The target is an immunoglobulin V-set domain-containing protein from Endopterygota, and the binder is a nanobody, numbered sequentially along its chain. All structures and binding effects here come from computation; none is measured in a laboratory.

Target sequence: MIVSYVSWIRHRDIHILTVGSYTYTSDQRFQANHHPETDEWTLQIKWAQKRDAGIYECQISTQPVRSYFVSLNVVGKYPKHEQQMCI

Starting design: QVQLVESGGGLVQPGGSLRLSCAASGSIAIVIVSGWYRQAPGKQRELVAHIDIEGTIEYADSVKGRFTISRDNAKNTVYLQMNSLKPEDTAVYYCNELFLLRRGDSGGRPRPEDSWGQGTQVTVSS

The two are predicted to dock like this:
Amino acid sequence: MIVSYVSWIRHRDIHILTVGSYTYTSDQRFQANHHPETDEWTLQIKWAQKRDAGIYECQISTQPVRSYFVSLNVVGKYPKHEQQMCI
Amino acid sequence: QVQLVESGGGLVQPGGSLRLSCAASGSIAIVIVSGWYRQAPGKQRELVAHIDIEGTIEYADSVKGRFTISRDNAKNTVYLQMNSLKPEDTAVYYCNELFLLRRGDSGGRPRPEDSWGQGTQVTVSS
């Protein structure tokens, strides 16, 4: 398979959030976006809350698989859109 | 482990039809993309069609309008309906799937697995 896909996984419960641009989780606040010019993938979390803070895994379907772990901090008093980037 | 088994190949006259099936067995995994590839003698393996988890489909130019890929998620089976077959379609056809193994299947954390079937022969001849 010559096409690589990025999957986002919430580390605290090992829950698969997105596969490519498809939101697999029932929580539709999560959306993965591909930025073709830079070949970057981001995970957007709409209305992020304190319970969303933590570690997220960006997994690239290469052989061998490559994983990057990013930390999300949720600050402020109101839910807001948060975005994390995978290189 | 996920295993892929192709079926539906055979000998057919030009203009005929065949339906290939590729059944996935083993653990329950998330299918990211399913595809059909073919390899004729003396040639490199080439993409015929693929369908991804969002339902996006691509075909090789040589088969557009004649071949149709589809997937039955309940049966974990991908199909290739081949109509208006030509001698140039003669090849071994392979299915390929990229899976995301879930926590229970991966022994700890999700990971991708790229799997191939062993192939099924399609021969288009008078």

The nanobody starts with all three binding loops on the target. CDR1 rests against the target's M1, Y5, I16, V19 and Y24, while CDR2 sits around Y22. The long CDR3 stretches from the target's M1, past Q59 and S61, to the nonpolar strand residues I9, I14 and I16. Each step edits the incumbent, the best design so far.

## Step 1: positions 100 and 109

Do L100->G and R109->A in CDR3 tend to improve or spoil predicted binding? They spoil it badly.

In the incumbent, L100 lies against the target's I16, and R109 forms a salt bridge with the target's E57. The variant has no reliable docking position. Removing both side chains probably costs too much support, though their shares cannot be separated.

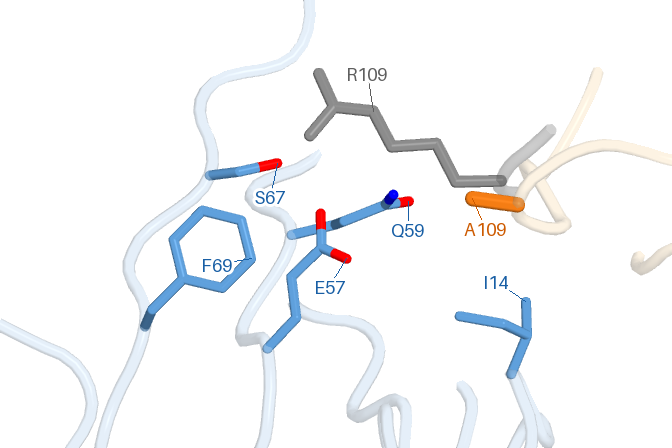
R109->A near the target's I14, E57 and Q59, with the old side chain gray, the new one orange and target residues blue. The close-ups each come from a single predicted structure, whose polar contacts are dashed; the text counts only contacts that most of the models share.

## Step 2: positions 30 and 98

Would a variant with I30->Y in CDR1 and L98->A in CDR3 bind less well than the incumbent? Yes, far less well, by prediction.

I30 touches the target's I16 and Y24, and L98 touches its M1 and S61. Tyrosine may crowd the first site, or alanine may leave the second hollow, but the variant's placement is too uncertain to tell.

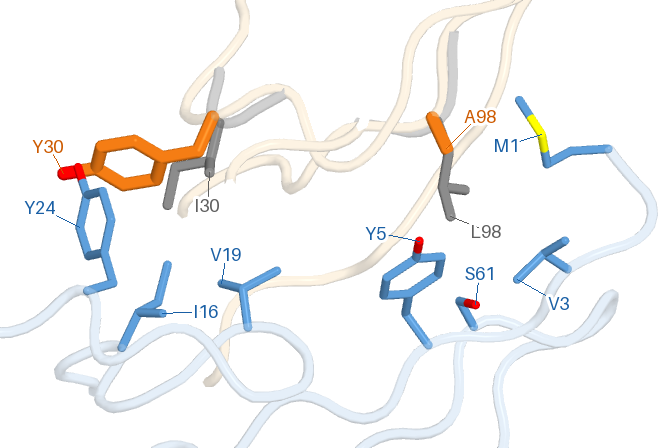
I30->Y and L98->A, overlaid on the earlier pose, near the target's M1, I16, Y24 and S61.

## Step 3: positions 96 and 112

Is N96->T with P112->F in CDR3 a gain-of-affinity pair? Yes, predicted affinity improves.

P112 touches the target's Q59, S61 and V65. F112 gives up V65 but adds the target's Y5, V6, S7 and I60, plus a backbone hydrogen bond to Q59. Phenylalanine offers a broad ring and the backbone NH that proline lacks. T96 loses asparagine's steady contact with the target's M1, so F112 looks the likelier contributor, although it is not tested alone. Both edits carry forward.

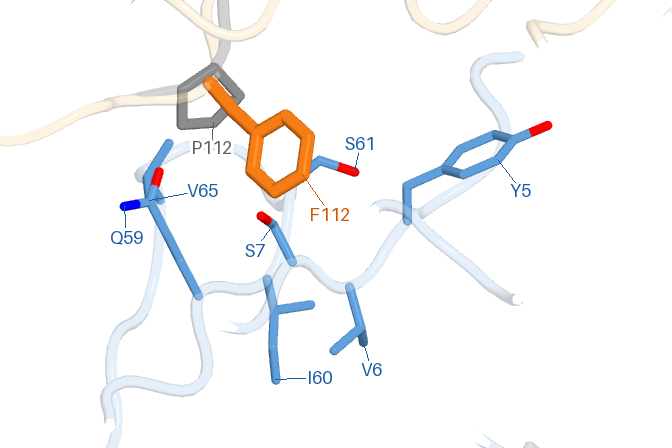
P112->F among the target's Y5, V6, S7, Q59, I60 and S61.

## Step 4: position 110

Would P110->N in CDR3 be a gain or a loss for binding? A large predicted loss.

P110 nestles against the target's I9, I14 and I16 and makes a backbone hydrogen bond to its Q59. With asparagine, no dependable complex emerges. A polar amide probably suits these isoleucines poorly, and the loop may also miss proline's rigidity.

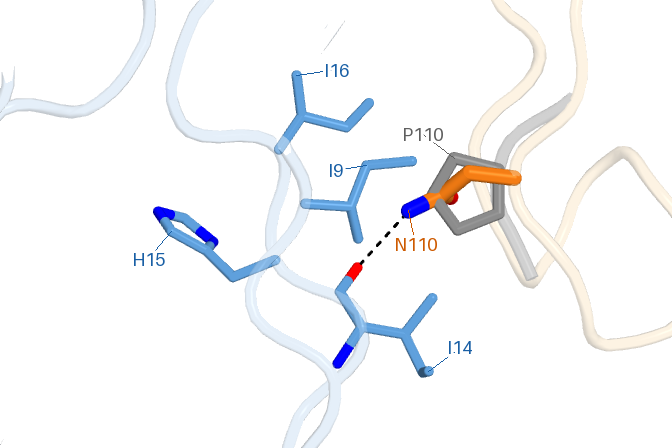
P110->N beside the target's I9, I14 and I16.

## Step 5: positions 100 and 112

Do L100->F and F112->P in CDR3 tend to help or hurt binding? They are predicted to hurt it.

F100 keeps leucine's contact with the target's I16 and adds S7 and V19. The restored P112, however, touches only the target's S61 and V65 and loses the hydrogen bond to Q59. This supports the value of F112, while leaving open what F100 would do alone.

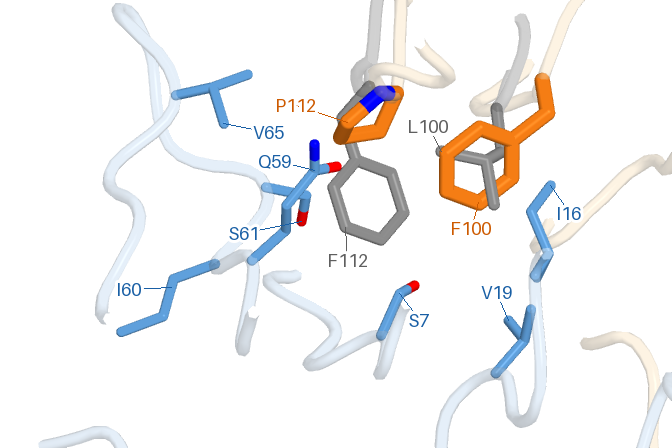
F112->P and L100->F near the target's S7, I16, V19, Q59 and S61.

## Step 6: positions 98 and 108

Would L98->Y with G108->L in CDR3 bind less well than the incumbent? Yes, much less well in the model.

L98 now sits against the target's Y5 and S61, while G108 only grazes its I14. The variant cannot be placed reliably. Tyrosine may not fit leucine's space, or the loop may need glycine's flexibility.

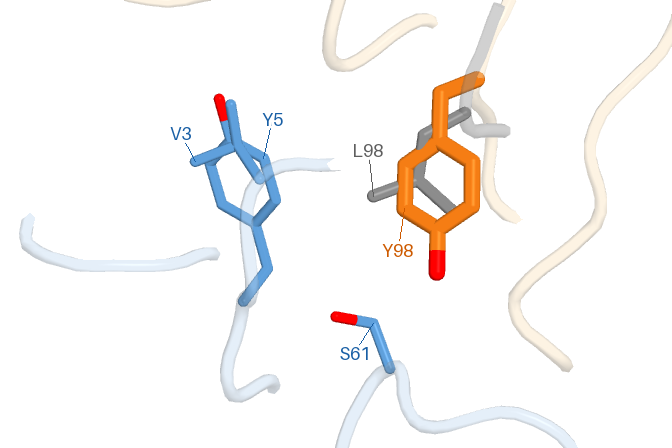
L98->Y near the target's V3, Y5 and S61.

## Step 7: positions 53 and 114

Do I53->W in CDR2 and D114->E in CDR3 raise affinity? Yes, computed affinity rises.

I53 touches the target's Y22, whereas the larger W53 covers both V19 and Y22. D114 by now only brushes the target's Q63. E114, one carbon longer, lies against Q63 and M1 and hydrogen-bonds to the M1 backbone. Either extra reach could help, even though the binder's I32 and E54 lose some packing. Both edits join the incumbent.

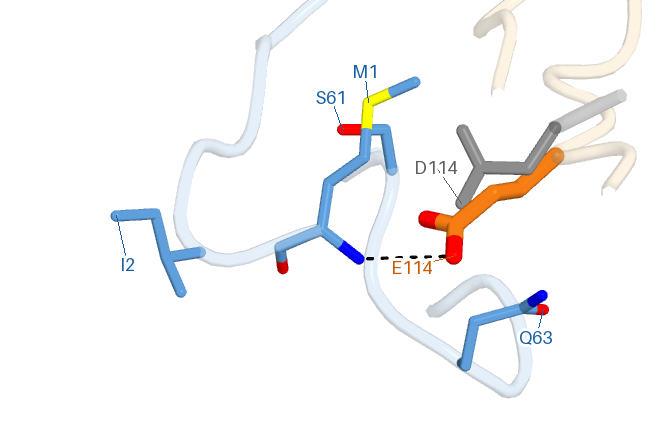
D114->E near the target's M1 and Q63.

## Step 8: position 52

Would D52->Y in CDR2 be a gain or a loss? A predicted gain.

D52 hydrogen-bonds to the target's Y5. Y52 packs against that ring instead, and the binder's I32 regains contact with the target's V19. Aromatic packing seems to be worth more here than the hydrogen bond, perhaps because burying a charged aspartate is costly. The edit is kept.

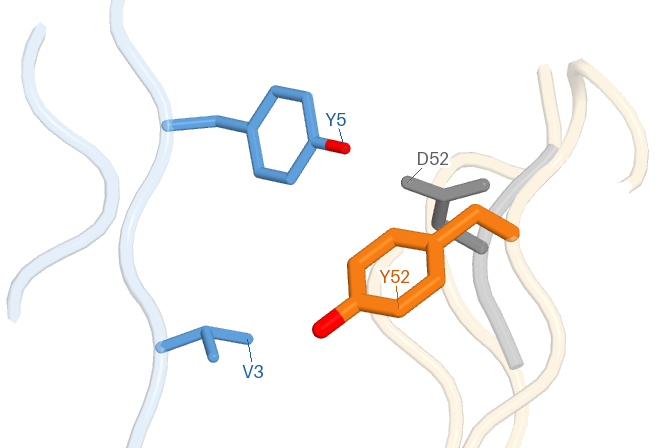
D52->Y beside the target's V3 and Y5.

## Step 9: positions 52 and 98

Do Y52->R in CDR2 and L98->R in CDR3 improve or spoil binding? The prediction is that they spoil it severely.

R52 only skims the target's V3 and Y5, losing tyrosine's packing on Y5. R98 trades leucine's contacts with the target's M1, Y5 and S61 for a hydrogen bond to the S61 backbone. This largely nonpolar patch probably offers the two charges little in return.

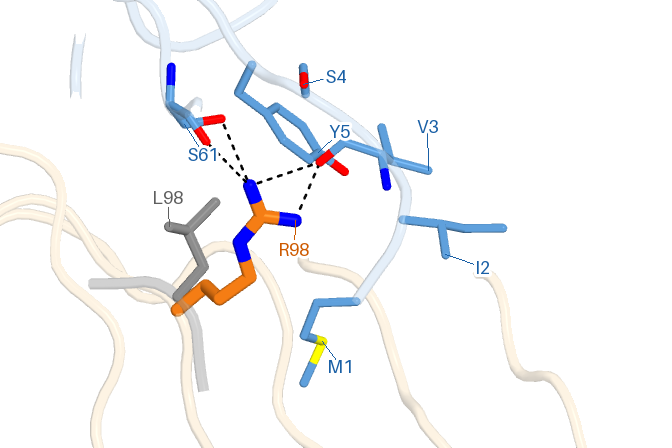
L98->R near the target's M1, Y5 and S61.

## Step 10: positions 109 and 110

Would R109->K with P110->S in CDR3 bind less well than the incumbent? Yes, it is expected to bind less well.

R109 at this stage packs against the target's I14, which K109 hardly reaches. S110 keeps the backbone hydrogen bond to the target's Q59 and the contact with I16, but loses I9 and I14. Thinner cover over the isoleucines is a plausible cause.

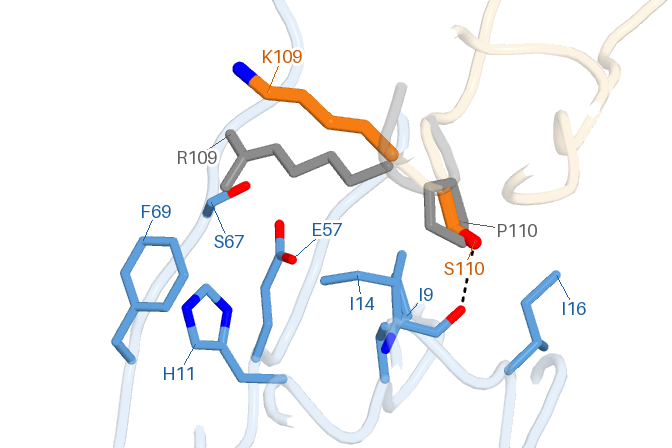
P110->S and R109->K near the target's I9, H11, I14 and I16.

## Step 11: positions 52 and 110

Is Y52->W in CDR2 with P110->Y in CDR3 a gain-of-affinity pair? No, predicted affinity falls sharply.

Both edits enlarge residues already in contact, Y52 with the target's Y5 and P110 with its three isoleucines. No convincing binding position results. Either ring could be too bulky, and the loop again loses proline's constraint.

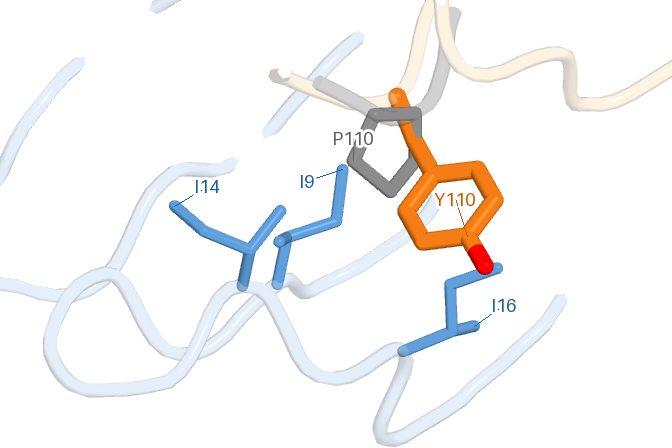
P110->Y beside the target's I9, I14 and I16.

## Step 12: positions 96 and 97

Would T96->Y with E97->Y at the base of CDR3 be a gain or a loss? A heavy loss, as modelled.

T96 now touches the target's M1, and E97 grazes it. Y96 meets the target's I2 instead, while Y97 finds no lasting partner. The binder's V33 loses M1, and its framework residues Y37 and L47 lose their hold on I2. The added bulk seems to unseat the target's N-terminus.

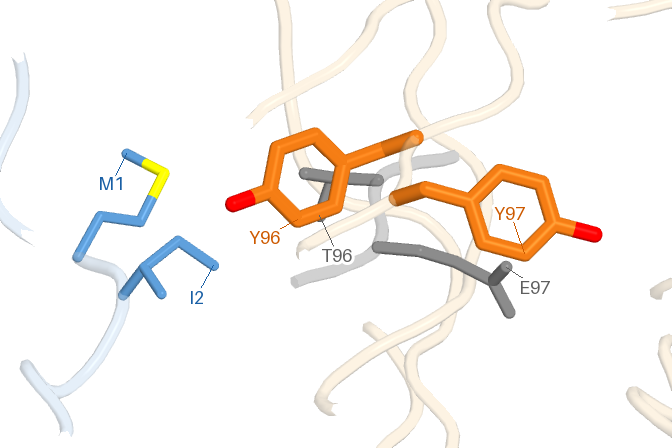
T96->Y and E97->Y near the target's M1 and I2.

## Step 13: positions 98 and 100

Do L98->F and L100->K in CDR3 tend to improve or spoil binding? They greatly weaken predicted binding.

L98 sits among the target's M1, Y5 and S61, and L100 against its I16. The variant has no trustworthy pose. Phenylalanine may be the wrong shape for the first site, and lysine brings charge to a nonpolar neighbour at the second.

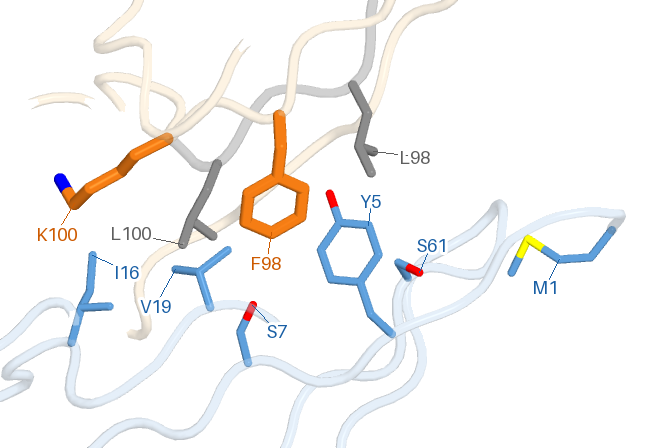
L98->F and L100->K near the target's M1, Y5, I16 and S61.

## Step 14: positions 54 and 109

Would E54->L in CDR2 with R109->F in CDR3 bind less well than the incumbent? No, it is predicted to bind better.

E54 by now only brushes the target's Y5, whereas L54 settles against its Y22. F109 keeps arginine's contact with the target's I14 and adds H11. Both edits replace a charge with nonpolar surface beside a target ring, and either may account for the gain. Both carry forward.

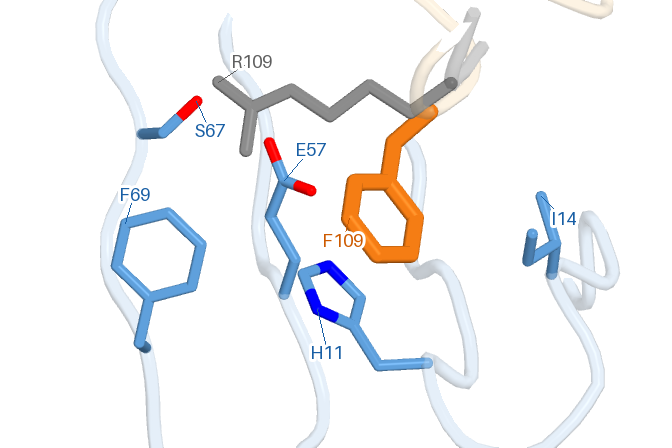
R109->F near the target's H11, I14 and E57.

## Step 15: positions 32 and 53

Do I32->V in CDR1 and W53->R in CDR2 raise affinity? No, they reduce computed affinity drastically.

I32 touches the target's Y5 and V19, and W53 now spans its V19, Y22 and Y24. The variant does not dock convincingly. Valine shortens one contact and arginine replaces a broad ring with a charged chain, so both could weaken the packing around V19.

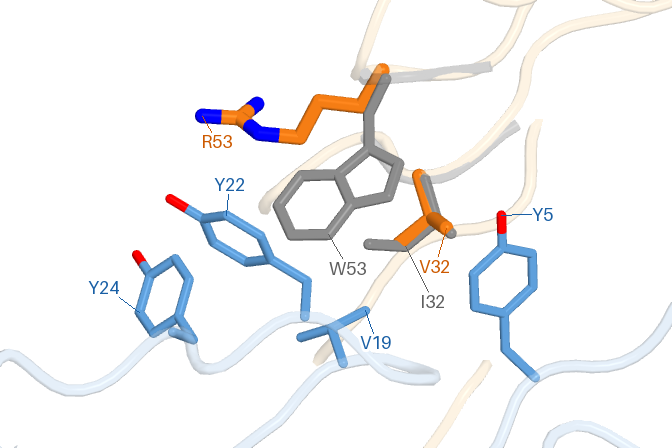
W53->R and I32->V, overlaid on the earlier pose, near the target's Y5, V19, Y22 and Y24.

## Step 16: position 114

Would E114->L in CDR3 be a gain or a loss? A predicted loss.

Leucine's side chain cannot replace glutamate's hydrogen bond to the target's M1 backbone. L114 leaves M1 and Q63 for the target's Y5, and the whole binder shifts. The framework gains contacts, but CDR1 loses some with the target's M1, Y5 and Y24. E114 apparently helps hold the pose.

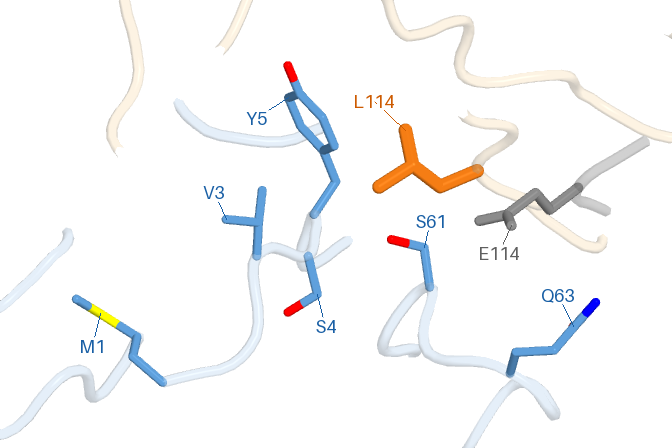
E114->L near the target's M1, Y5 and Q63.

## Step 17: position 114

Does E114->D tend to improve or spoil binding? It spoils predicted binding badly.

Aspartate keeps the charge but may fall short of the target's M1 and Q63, and no reliable complex forms. Yet D114 hydrogen-bonds to M1 in the starting design, so the need for length probably depends on the other edits. The contacts do not explain the size of the drop.

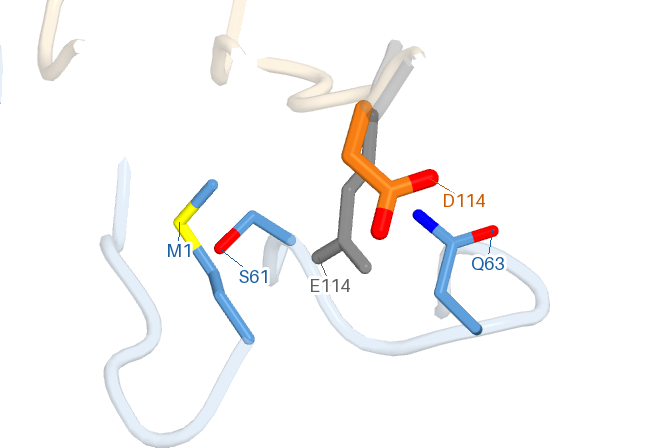
E114->D, overlaid on the earlier pose, near the target's M1, S61 and Q63.

## What the target wants

The best design comes from step 14 and carries D52->Y, I53->W, E54->L, N96->T, R109->F, P112->F and D114->E. It is predicted to bind far better than the start, with a confidently modelled interface.

Final design: QVQLVESGGGLVQPGGSLRLSCAASGSIAIVIVSGWYRQAPGKQRELVAHIYWLGTIEYADSVKGRFTISRDNAKNTVYLQMNSLKPEDTAVYYCTELFLLRRGDSGGFPRFEESWGQGTQVTVSS

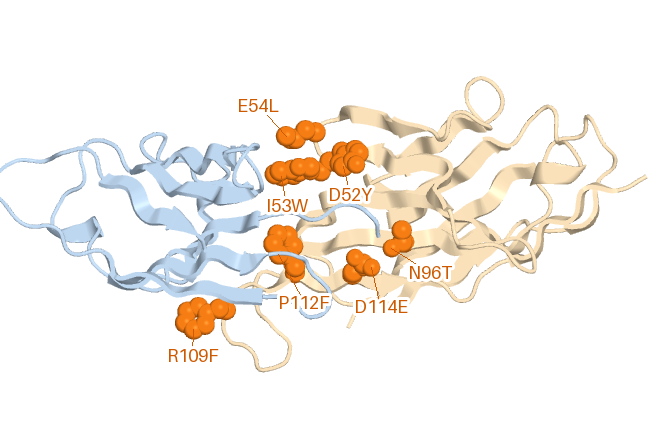
The whole final complex, target pale blue and binder pale orange, with side chains that differ from the start as orange spheres.

The predictions favor well-fitted nonpolar side chains over most of this site. Binder Y52 and F112 put rings against the target's Y5, with F112 also bonding through its backbone to Q59. Binder I30, I32, W53 and L54 cover the target's V19, Y22 and Y24. Binder L100, F109 and P110 cover the isoleucine patch, and every variant that replaces P110 fares worse.

Around the target's M1, the predictions favor a small residue at binder position 96, leucine at 98 and a glutamate at 114 that reaches the backbone. They argue against polar replacements at 110, positive charges at 52, 53, 98 and 100, and aromatic bulk at 96 to 98. Many of these preferences rest on paired edits, so the single edits at 52, 110 and 114 give the firmest guidance.